# An antibody Fv against SarZ, mutation by mutation

The starting design was an antibody Fv, a paired heavy chain (HC) and light chain (LC) variable domain, set against the bacterial HTH-type transcriptional regulator SarZ. All structures and outcomes here were computed, not measured in an experiment.

Target sequence: MANELLKLENQLCFSLYASTRQMTKIYRPLLKELNITYPQYLTLLVLWEVQTISVKSLGERLFLDSGTLTPMLKRMEENGLITRVRSTSDERVVEISLTKKGIQAEDKAESIPVNFIKHLNLEEEEFLQLKKILAKMMDNFDK

Starting design: VH: EVQLQQSGAELVKPGASVKLSCTASGFTITNYKMHWVKQRPEQGLEWIGRINLRAGTTKYDPKFQGKATITADTSSNSAYLQLSSLTSEDTAVYYCSRNDRSLTMAYWGQGTLVTVSA VL: DIQMTQSPSSLSASLGGKVTITCKASQDIYFVRAWYQHKPGKGPRLLIHYFNQLAPGIPSRFSGSGSGRDYSFSISNLEPEDIATYYCLQYVDGPTFGGGTKLEIK

Backbone model:
């Protein structure tokens, strides 16, 4: 006899988890022209904003640890999108910077957010409310 | 204090060319997209094109291909719009603009009137 | 090409009143539009950008709504400084502007 609280359909955590996986599948064809994965796309979004960032700060922005970041960043460097160098002021700090190819990828990426939003099929009010609720949840988790 | 200061009004003859300037202060144009917009009363505002100095790319509305050439000079922190083979249809006010972080044209120059008259 | 059909071309309204301007896109532009105010002798002023967000310094009496191809923009509690021409813009492709709406306050 299943407990109502333990039914899968009643789990908000599963709803978030499943939605995230489905979002990644939607992004895959959109990201194909750039030959990047979804986490690599998120990294580029940060770098298009700030140009240069430490691996530590990137991890804080993306909620990812170094075990996840290092293999991904190595692959991005191999594809010519970024460079990784140790800071001249502190050898423990590895800095990530865009290459020219990485900078130019922004123009190719301009359509990606619009095409993704089309798949959501949400009213604008619903979209804005969802972002607000998720931000509130993230603020609460950070404690 | 982002400011875009445009060059003065131009009175030019049909068939000539004109080059308009837009000088930025409070920011460096190399980090932004610089847009040009045409305004005639009958058609309202028309986007001409933009230059992305970081990427080294330009983009134009098809209606302005061959009519407009957008360039920039990082040493003077200025963008330029050149209009060729002028006709009366080119009589308009021309605006330069810079995007904000949302890629929307957020900062605008005061406009430059171009009058094409025989 | 995405065309923006803006209406009406002109409006007259009373101080303290409310006006609504519409734009119809030739195809879906969903979140990717903006609204501008334009006064003679100045460059356009951004009022509302994508996701219906107000630009910095723009009061909340300016608002937007819509979905799909049909979008509207409203000004409530009209003030004398609202005398201007208003434009919608899509920037999914192009971008392209609407034809403009001239607002007069009687």
């Amino acid at each position: 006899m299943a407990n109502e609280l333990l039914k899968l359909e009643n789990q908000l955590c599963f709803s978030l988890y499943a939605s995230t996986r489905q979002m990644t599948k939607i992004y895959r064809p959109l990201l194909k022209e750039l030959n990047i994965t979804y986490p690599q796309y998120l990294t580029l979004l940060v770098l298009w904003e700030v140009q240069t960032i430490s691996v530590k700060s990137l991890g804080e922005r993306l909620f990812l640890d170094s075990g996840t970041l290092t293999p991904m960043l190595k692959r991005m460097e191999e594809n010519g999108l970024i460079t990784r160098v140790r800071s001249t002021s502190d050898e423990r700090v590895v800095e990530i910077s865009l290459t020219k190819k990485g900078i130019q990828a922004e123009d190719k990426a301009e359509s990606i957010p619009v095409n993704f939003i089309k798949h959501l099929n949400l009213e604008e009010e619903e979209f804005l409310q969802l972002k607000k609720i998720l931000a509130k949840m993230m603020d609460n988790f950070d404690k | 204090e982002v400011q875009l200061q445009q060059s003065g009004a131009e009175l030019v003859k049909p068939g000539a060319s004109v080059k308009l300037s837009c000088t930025a202060s409070g920011f460096t144009i190399t980090n932004y997209k610089m847009h040009w917009v045409k305004q005639r009363p009958e058609q309202g505002l028309e986007w001409i094109g933009r230059i992305n100095l970081r990427a080294g790319t330009t983009k134009y509305d098809p209606k302005f291909q061959g009519k407009a050439t957008i360039t920039a000079d990082t040493s003077s922190n200025s963008a330029y719009l050149q209009l060729s083979s002028l006709t009366s249809e080119d009589t308009a006010v021309y605006y330069c603009s810079r995007n904000d972080r949302s890629l929307t044209m957020a900062y605008w120059g005061q406009g430059t009137l171009v009058t094409v008259s025989a | 090409d995405i065309q923006m059909t803006q209406s009406p071309s002109s409006l007259s309204a009373s101080l303290g009143g409310k006006v609504t301007i519409t734009c119809k896109a030739s195809q879906d532009i969903y979140f990717v539009r903006a609204w501008y105010q334009h006064k003679p002798g100045k460059g356009p002023r951004l009022l509302i950008h994508y996701f219906n967000q107000l630009a910095p310094g723009i009061p909340s009496r300016f608002s937007g709504s819509g979905s799909g191809r049909d979008y509207s923009f409203s000004i409530s509690n009209l003030e004398p400084e609202d005398i201007a021409t208003y434009y919608c813009l899509q920037y999914v492709d192009g971008p392209t502007f609407g034809g403009g709406t001239k607002l007069e306050i009687k």

Residues are numbered sequentially along each chain, not by an antibody scheme. Binder residues carry an HC or LC label, and unlabelled residues belong to SarZ.

The Fv sat on a mostly helical surface, and its heavy chain made largely polar contacts. HC Lys33 formed salt bridges with Asp107 and Glu110, while HC Arg50, HC Asn52 and HC Thr57 also converged on Asp107. HC Arg54 reached Gln51 and Glu106, HC Ala55 met Gln104, and HC Arg101 lay against Glu49.

The light chain's share was more hydrophobic. LC Tyr30, LC Phe31 and LC Phe51 gathered around Ile117, with the phenylalanines extending to Phe127. LC Val32 and LC Val92 touched Val114, and LC Arg33 paired with Glu124.

Each variant was built on the best design so far, called the reference, and compared with it.

## LC valine 92 to alanine

Changing LC valine 92 to alanine gave predicted binding equivalent to the reference. This CDR-L3 residue had rested against Val114, and the smaller alanine still did. Elsewhere, the backbone of LC Asn52 gained a hydrogen bond to Glu124. A methyl group seemed to be enough at position 92, but with no advantage to show, the valine stayed.

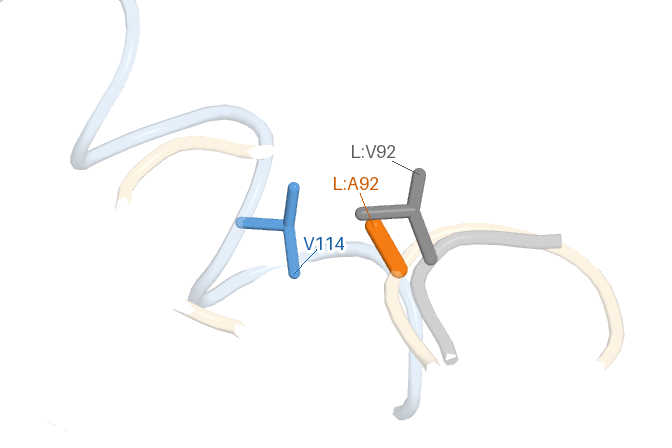
LC valine 92 to alanine beside SarZ Val114, with the old side chain in gray, the new one in orange and target residues in blue. Here and below, any dashes link polar atoms that lie close in one sampled model; some don't hold up in repeat predictions, and the text doesn't count them.

## LC tyrosine 30 to glycine

With LC tyrosine 30 changed to glycine, the Fv was predicted to be a weaker binder than the reference. The tyrosine ring in CDR-L1 had covered Ile117, and the variant could not be placed on the target with confidence. Glycine removes a broad packing surface and makes a loop more flexible, either of which could account for the loss. The tyrosine was kept.

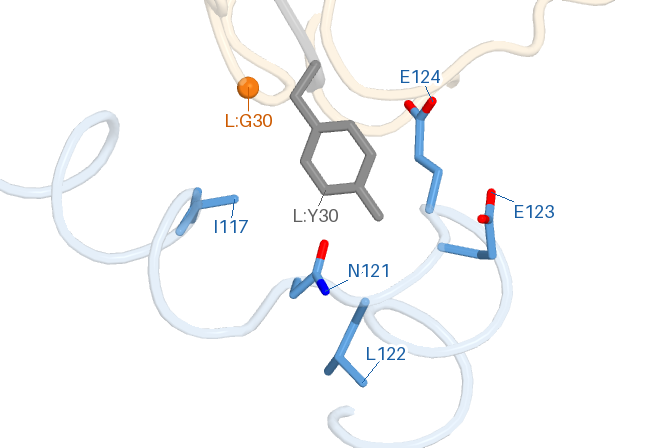
LC tyrosine 30 to glycine, with SarZ Ile117 and the stretch from Asn121 to Glu124.

## HC arginine 50 to proline

By the model's reckoning, the HC arginine 50 to proline variant was about as good a binder as the reference. The CDR-H2 arginine had formed a salt bridge with Asp107, whereas proline made no lasting contact. HC Arg101 also lost its hydrogen bond to the Glu49 backbone.

A salt bridge can be dispensable when its partner has other company, and Asp107 still had HC Lys33, HC Asn52 and HC Thr57. That may explain the tolerance. The reference did not change.

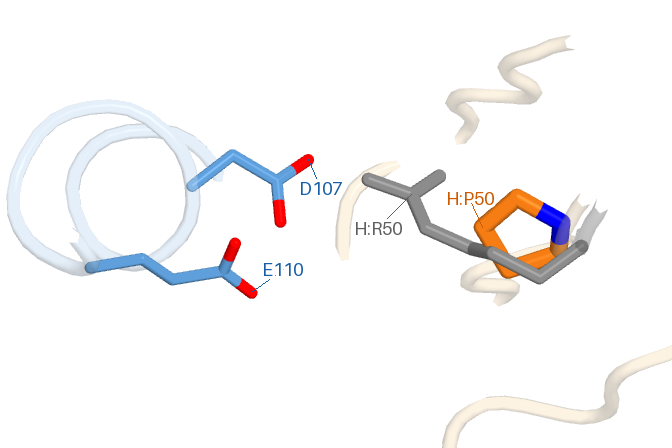
HC arginine 50 to proline near SarZ Asp107 and Glu110.

## HC threonine 57 to arginine, LC tyrosine 30 to glycine

Swapped into the reference together, HC threonine 57 to arginine and LC tyrosine 30 to glycine impaired modelled binding. The CDR-H2 threonine had hydrogen-bonded to Asp107 and the tyrosine had lain on Ile117, but the variant had no reliable bound arrangement. Since the glycine had been harmful alone, this said little about the arginine, except that it offered no rescue. Neither was kept.

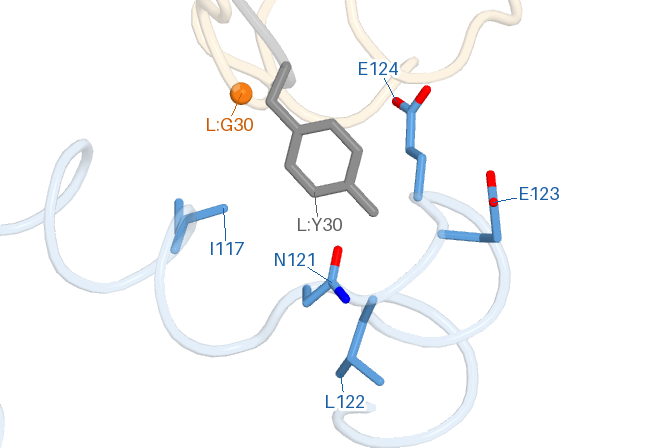
The LC tyrosine 30 to glycine mutation, shown with SarZ Ile117, Leu122 and Glu124.

## LC arginine 33 to glutamate, LC phenylalanine 51 to tyrosine

In the calculations, LC arginine 33 to glutamate with LC phenylalanine 51 to tyrosine appeared to compromise binding. The CDR-L1 arginine had paired with Glu124, and the CDR-L2 phenylalanine had nestled against Ile117, Phe127 and Leu128. No trustworthy complex emerged.

Glutamate would bring a negative charge toward Glu124, and tyrosine would add a hydroxyl to a greasy patch. Either could be costly, and both were dropped.

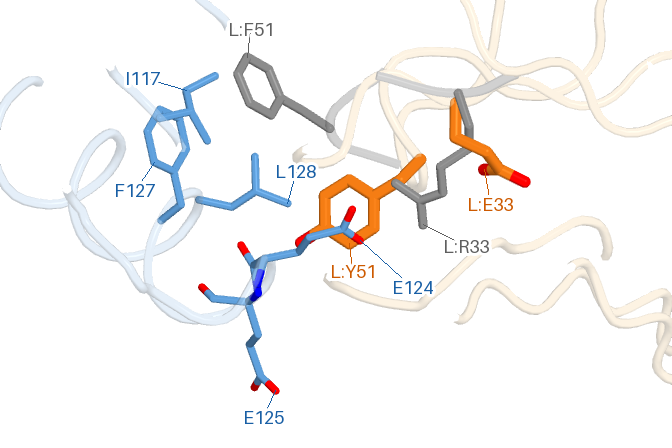
LC arginine 33 to glutamate and LC phenylalanine 51 to tyrosine, overlaid on the reference pose near SarZ Ile117, Glu124, Phe127 and Leu128.

## LC arginine 33 to alanine

LC arginine 33 to alanine sent predicted binding down relative to the reference. Alanine cannot form the salt bridge to Glu124, and the variant's placement was uncertain. No repelling charge had been introduced, so simply losing the arginine was enough. Unlike HC Arg50, it was the only basic residue paired with its acid, which may be why it mattered more. It stayed.

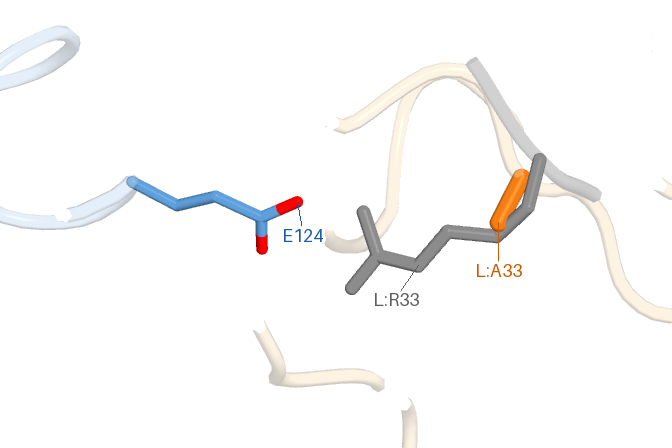
LC arginine 33 to alanine, overlaid on the reference pose beside SarZ Glu124.

## HC arginine 101 to isoleucine, LC arginine 33 to alanine

Combining HC arginine 101 to isoleucine with LC arginine 33 to alanine gave a worse binding prediction than the reference. The CDR-H3 arginine had leaned on Glu49 and hydrogen-bonded to its backbone, a bond that an isoleucine side chain cannot make. The link to Glu124 was removed too, and no dependable pose was found. The alanine could explain the result by itself, leaving the isoleucine's effect unknown. Both arginines remained.

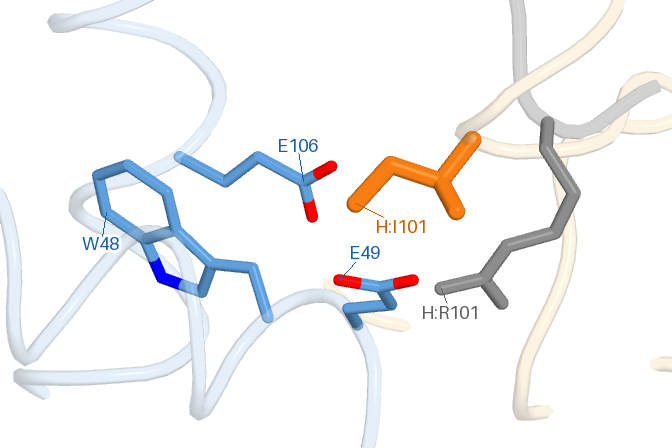
HC arginine 101 to isoleucine near SarZ Trp48, Glu49 and Glu106.

## HC glycine 56 to glutamate, LC valine 32 to proline

Carrying HC glycine 56 to glutamate and LC valine 32 to proline, the Fv was expected to bind more strongly than the reference. The CDR-H2 glycine had made no consistent contact, but glutamate reached Lys100 and formed a salt bridge. In CDR-L1, proline touched Val114 as valine had.

Nearby, LC Phe31 shifted from Glu124 and Phe127 toward Val114, and LC Phe51 picked up Glu124. HC Arg54 lost its pairing with Glu106. The new charge pair is an appealing explanation, though the glutamate was never tested alone. This variant became the reference.

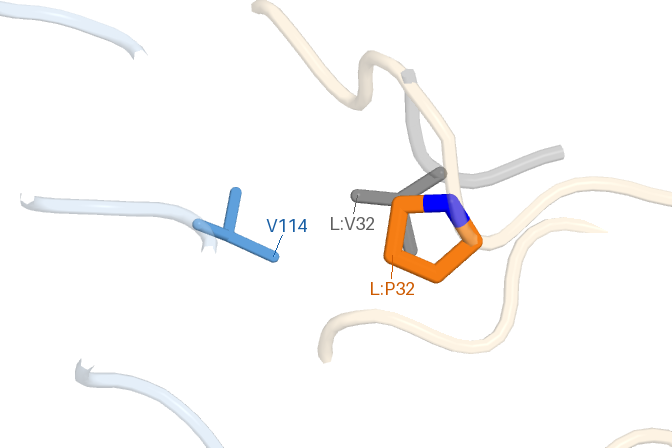
LC valine 32 to proline against SarZ Val114.

## LC proline 32 to valine, LC phenylalanine 51 to leucine

The model rated the variant with LC proline 32 to valine and LC phenylalanine 51 to leucine a stronger binder than the reference. The restored valine only grazed Val114. Leucine kept the phenylalanine's contacts with Phe127 and Leu128 but gave up Ile117 and Glu124.

Meanwhile LC Phe31 left Val114 for Glu123 and Glu124, and the framework residue LC Ser67 gained a hydrogen bond to Glu123. A smaller hydrophobic side chain may have let the light chain settle differently, although the reversion could also have contributed. Both mutations were carried forward.

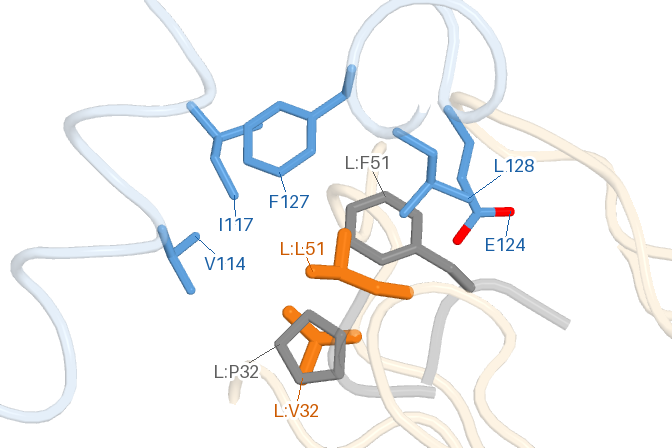
LC proline 32 to valine and LC phenylalanine 51 to leucine, with SarZ Val114, Ile117, Phe127 and Leu128.

## LC phenylalanine 31 to tyrosine, LC leucine 51 to phenylalanine

Introducing LC phenylalanine 31 to tyrosine and LC leucine 51 to phenylalanine weakened predicted binding. At position 31 in CDR-L1, tyrosine still met Ile117, Glu123 and Glu124. It gained a hydrogen bond to the Leu122 backbone but lost Phe127. Position 51 touched Phe127 and Leu128 either way.

The hydrogen bond may not have repaid the lost aromatic contact, or the bulkier residue at 51 may have fitted less well. The reference stood.

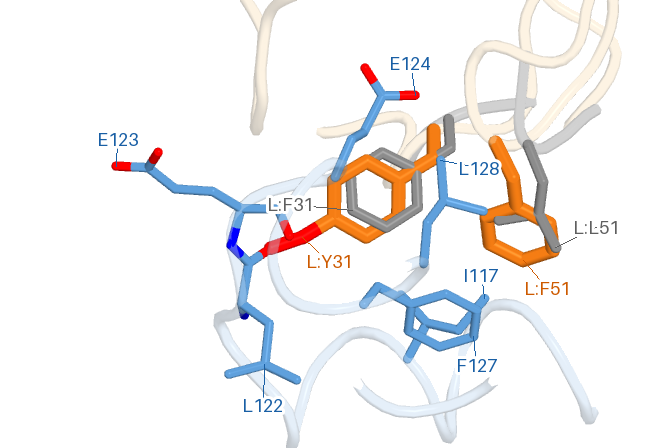
LC phenylalanine 31 to tyrosine and LC leucine 51 to phenylalanine among SarZ Ile117, Leu122, Glu124, Phe127 and Leu128.

## LC asparagine 52 to glycine

In the calculations, LC asparagine 52 to glycine appeared to boost binding. This CDR-L2 residue had hydrogen-bonded to Glu124 through its backbone, and as glycine it merely brushed that residue. The framework took over: the LC Gly66 backbone bonded to Glu124, and LC Ser67 bonded to the Glu124 backbone.

Removing the side chain probably gave the room or flexibility for this approach, so the benefit seems to have been indirect. The glycine joined the reference.

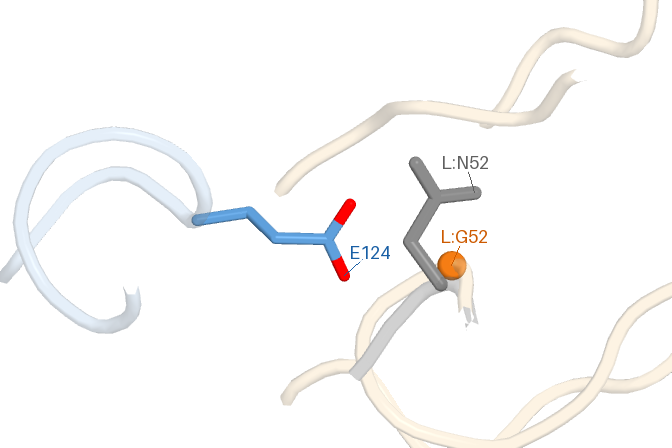
LC asparagine 52 to glycine next to SarZ Glu124.

## HC arginine 54 to lysine, LC leucine 51 to isoleucine

HC arginine 54 to lysine plus LC leucine 51 to isoleucine took predicted binding far below the reference. The CDR-H2 arginine had touched Ile103 and both lain against and hydrogen-bonded to Gln51. Lysine kept only Ile103. Isoleucine retained Phe127 and Leu128, while LC Tyr50 gained Ile117 and LC Ser67 lost its bond to the Glu124 backbone.

Both swaps look conservative, but lysine lacks arginine's flat, hydrogen-bonding guanidinium group, and isoleucine branches closer to the backbone than leucine. Either might have spoiled a close fit, and neither was adopted.

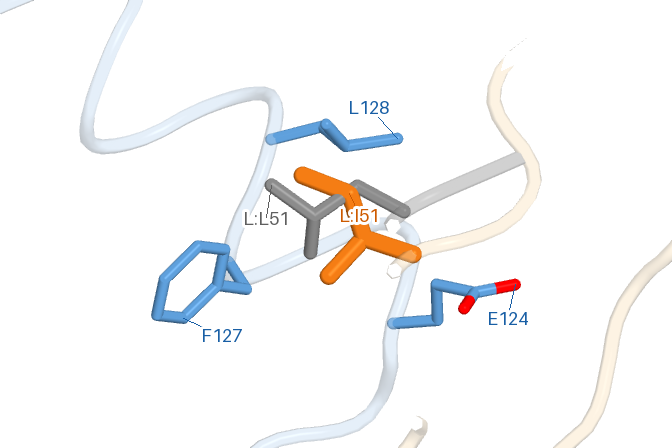
LC leucine 51 to isoleucine with SarZ Glu124, Phe127 and Leu128.

## LC phenylalanine 31 to glycine, LC leucine 51 to phenylalanine

Pairing LC phenylalanine 31 to glycine with LC leucine 51 to phenylalanine gave a far worse binding prediction. The ring at 31 had spanned Ile117, Glu123, Glu124 and Phe127, whereas glycine scarcely reached Glu124. The phenylalanine at 51 kept Phe127 and traded Leu128 for Ile117 and Glu124.

LC Gly66 and LC Ser67 lost contacts, and HC Arg54 let go of Gln51. New salt bridges from HC Arg54 to Glu106 and HC Arg101 to Glu49 did not compensate. The drop was larger than with tyrosine at 31 and the same change at 51, suggesting that the ring at 31 matters. The variant was discarded.

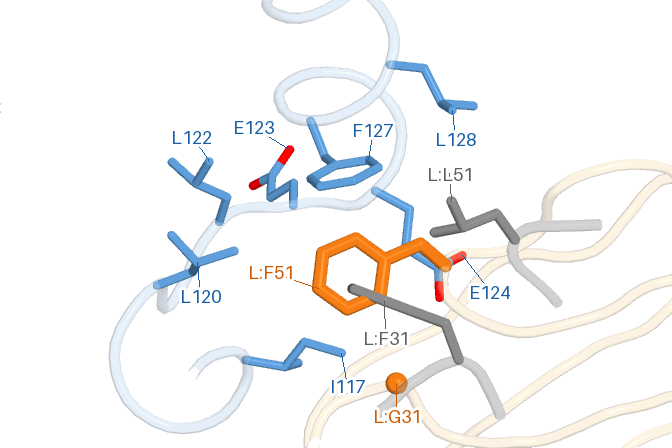
LC phenylalanine 31 to glycine and LC leucine 51 to phenylalanine, facing SarZ Ile117, Glu123, Glu124, Phe127 and Leu128.

## HC lysine 33 to proline, HC glutamate 56 to arginine

With HC lysine 33 to proline and HC glutamate 56 to arginine, the Fv was predicted to be a much weaker binder than the reference. Proline in CDR-H1 gave up the lysine's salt bridges to Asp107 and Glu110. Arginine at 56 replaced an attraction to Lys100 with a like charge close by.

HC Arg50 switched from Asp107 to Glu110, and hydrogen bonds from HC Ala55 and LC Ser67 disappeared. Both mutations worked against the local charge pattern, so the blame could not be divided. Neither was kept.

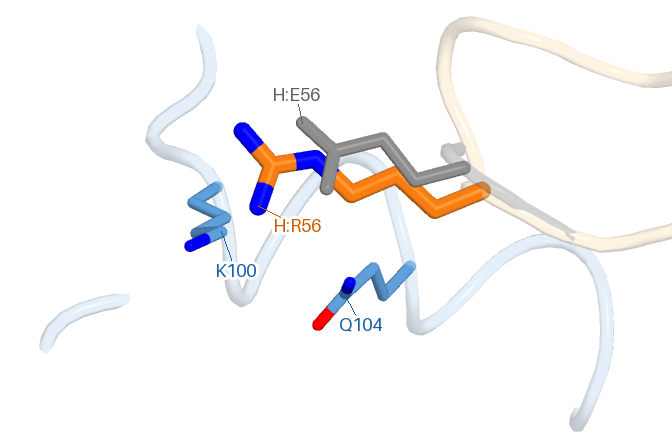
HC glutamate 56 to arginine near SarZ Lys100 and Gln104.

## The resulting design

The best design overall differed from the start by HC glycine 56 to glutamate, LC phenylalanine 51 to leucine and LC asparagine 52 to glycine. Its predicted binding was far better than the starting design's, with moderate confidence in the modelled interface.

Final design: VH: EVQLQQSGAELVKPGASVKLSCTASGFTITNYKMHWVKQRPEQGLEWIGRINLRAETTKYDPKFQGKATITADTSSNSAYLQLSSLTSEDTAVYYCSRNDRSLTMAYWGQGTLVTVSA VL: DIQMTQSPSSLSASLGGKVTITCKASQDIYFVRAWYQHKPGKGPRLLIHYLGQLAPGIPSRFSGSGSGRDYSFSISNLEPEDIATYYCLQYVDGPTFGGGTKLEIK

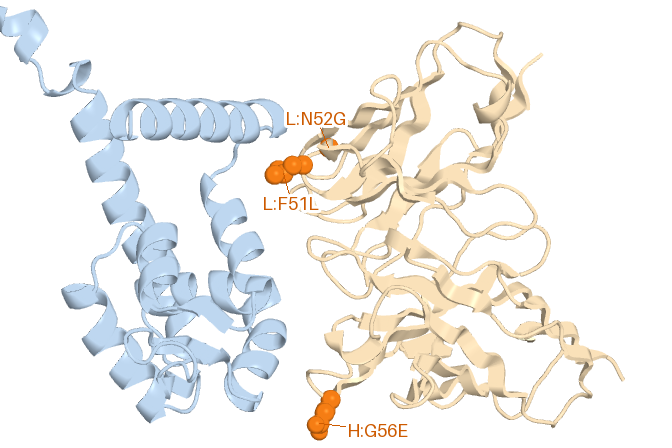
The whole final complex, with SarZ in pale blue, the Fv in pale orange and the side chains that differ from the start as orange spheres.

## What SarZ wants from a binder

On the light chain, the predictions favor aromatic cover for the hydrophobic patch, with LC Tyr30 over Val114, Ile117 and Lys118, and LC Phe31 between Ile117 and Phe127. They also favor LC Arg33 opposite Glu124, and glycine at LC 52, which seems to let the framework reach that same residue. Leucine at LC 51 appears to suit Phe127 and Leu128, though it was only tested alongside other changes.

On the heavy chain, they favor matched polar partners: HC Lys33 for Asp107 and Glu110, HC Glu56 for Lys100, and HC Arg54 for Gln51. This evidence also came from paired mutations. HC 50 and LC 92 each tolerated the one substitution tried.

The predictions argue against stripping the rings from LC 30 or LC 31, removing the arginine at LC 33, or setting like charges against Lys100 or Glu124.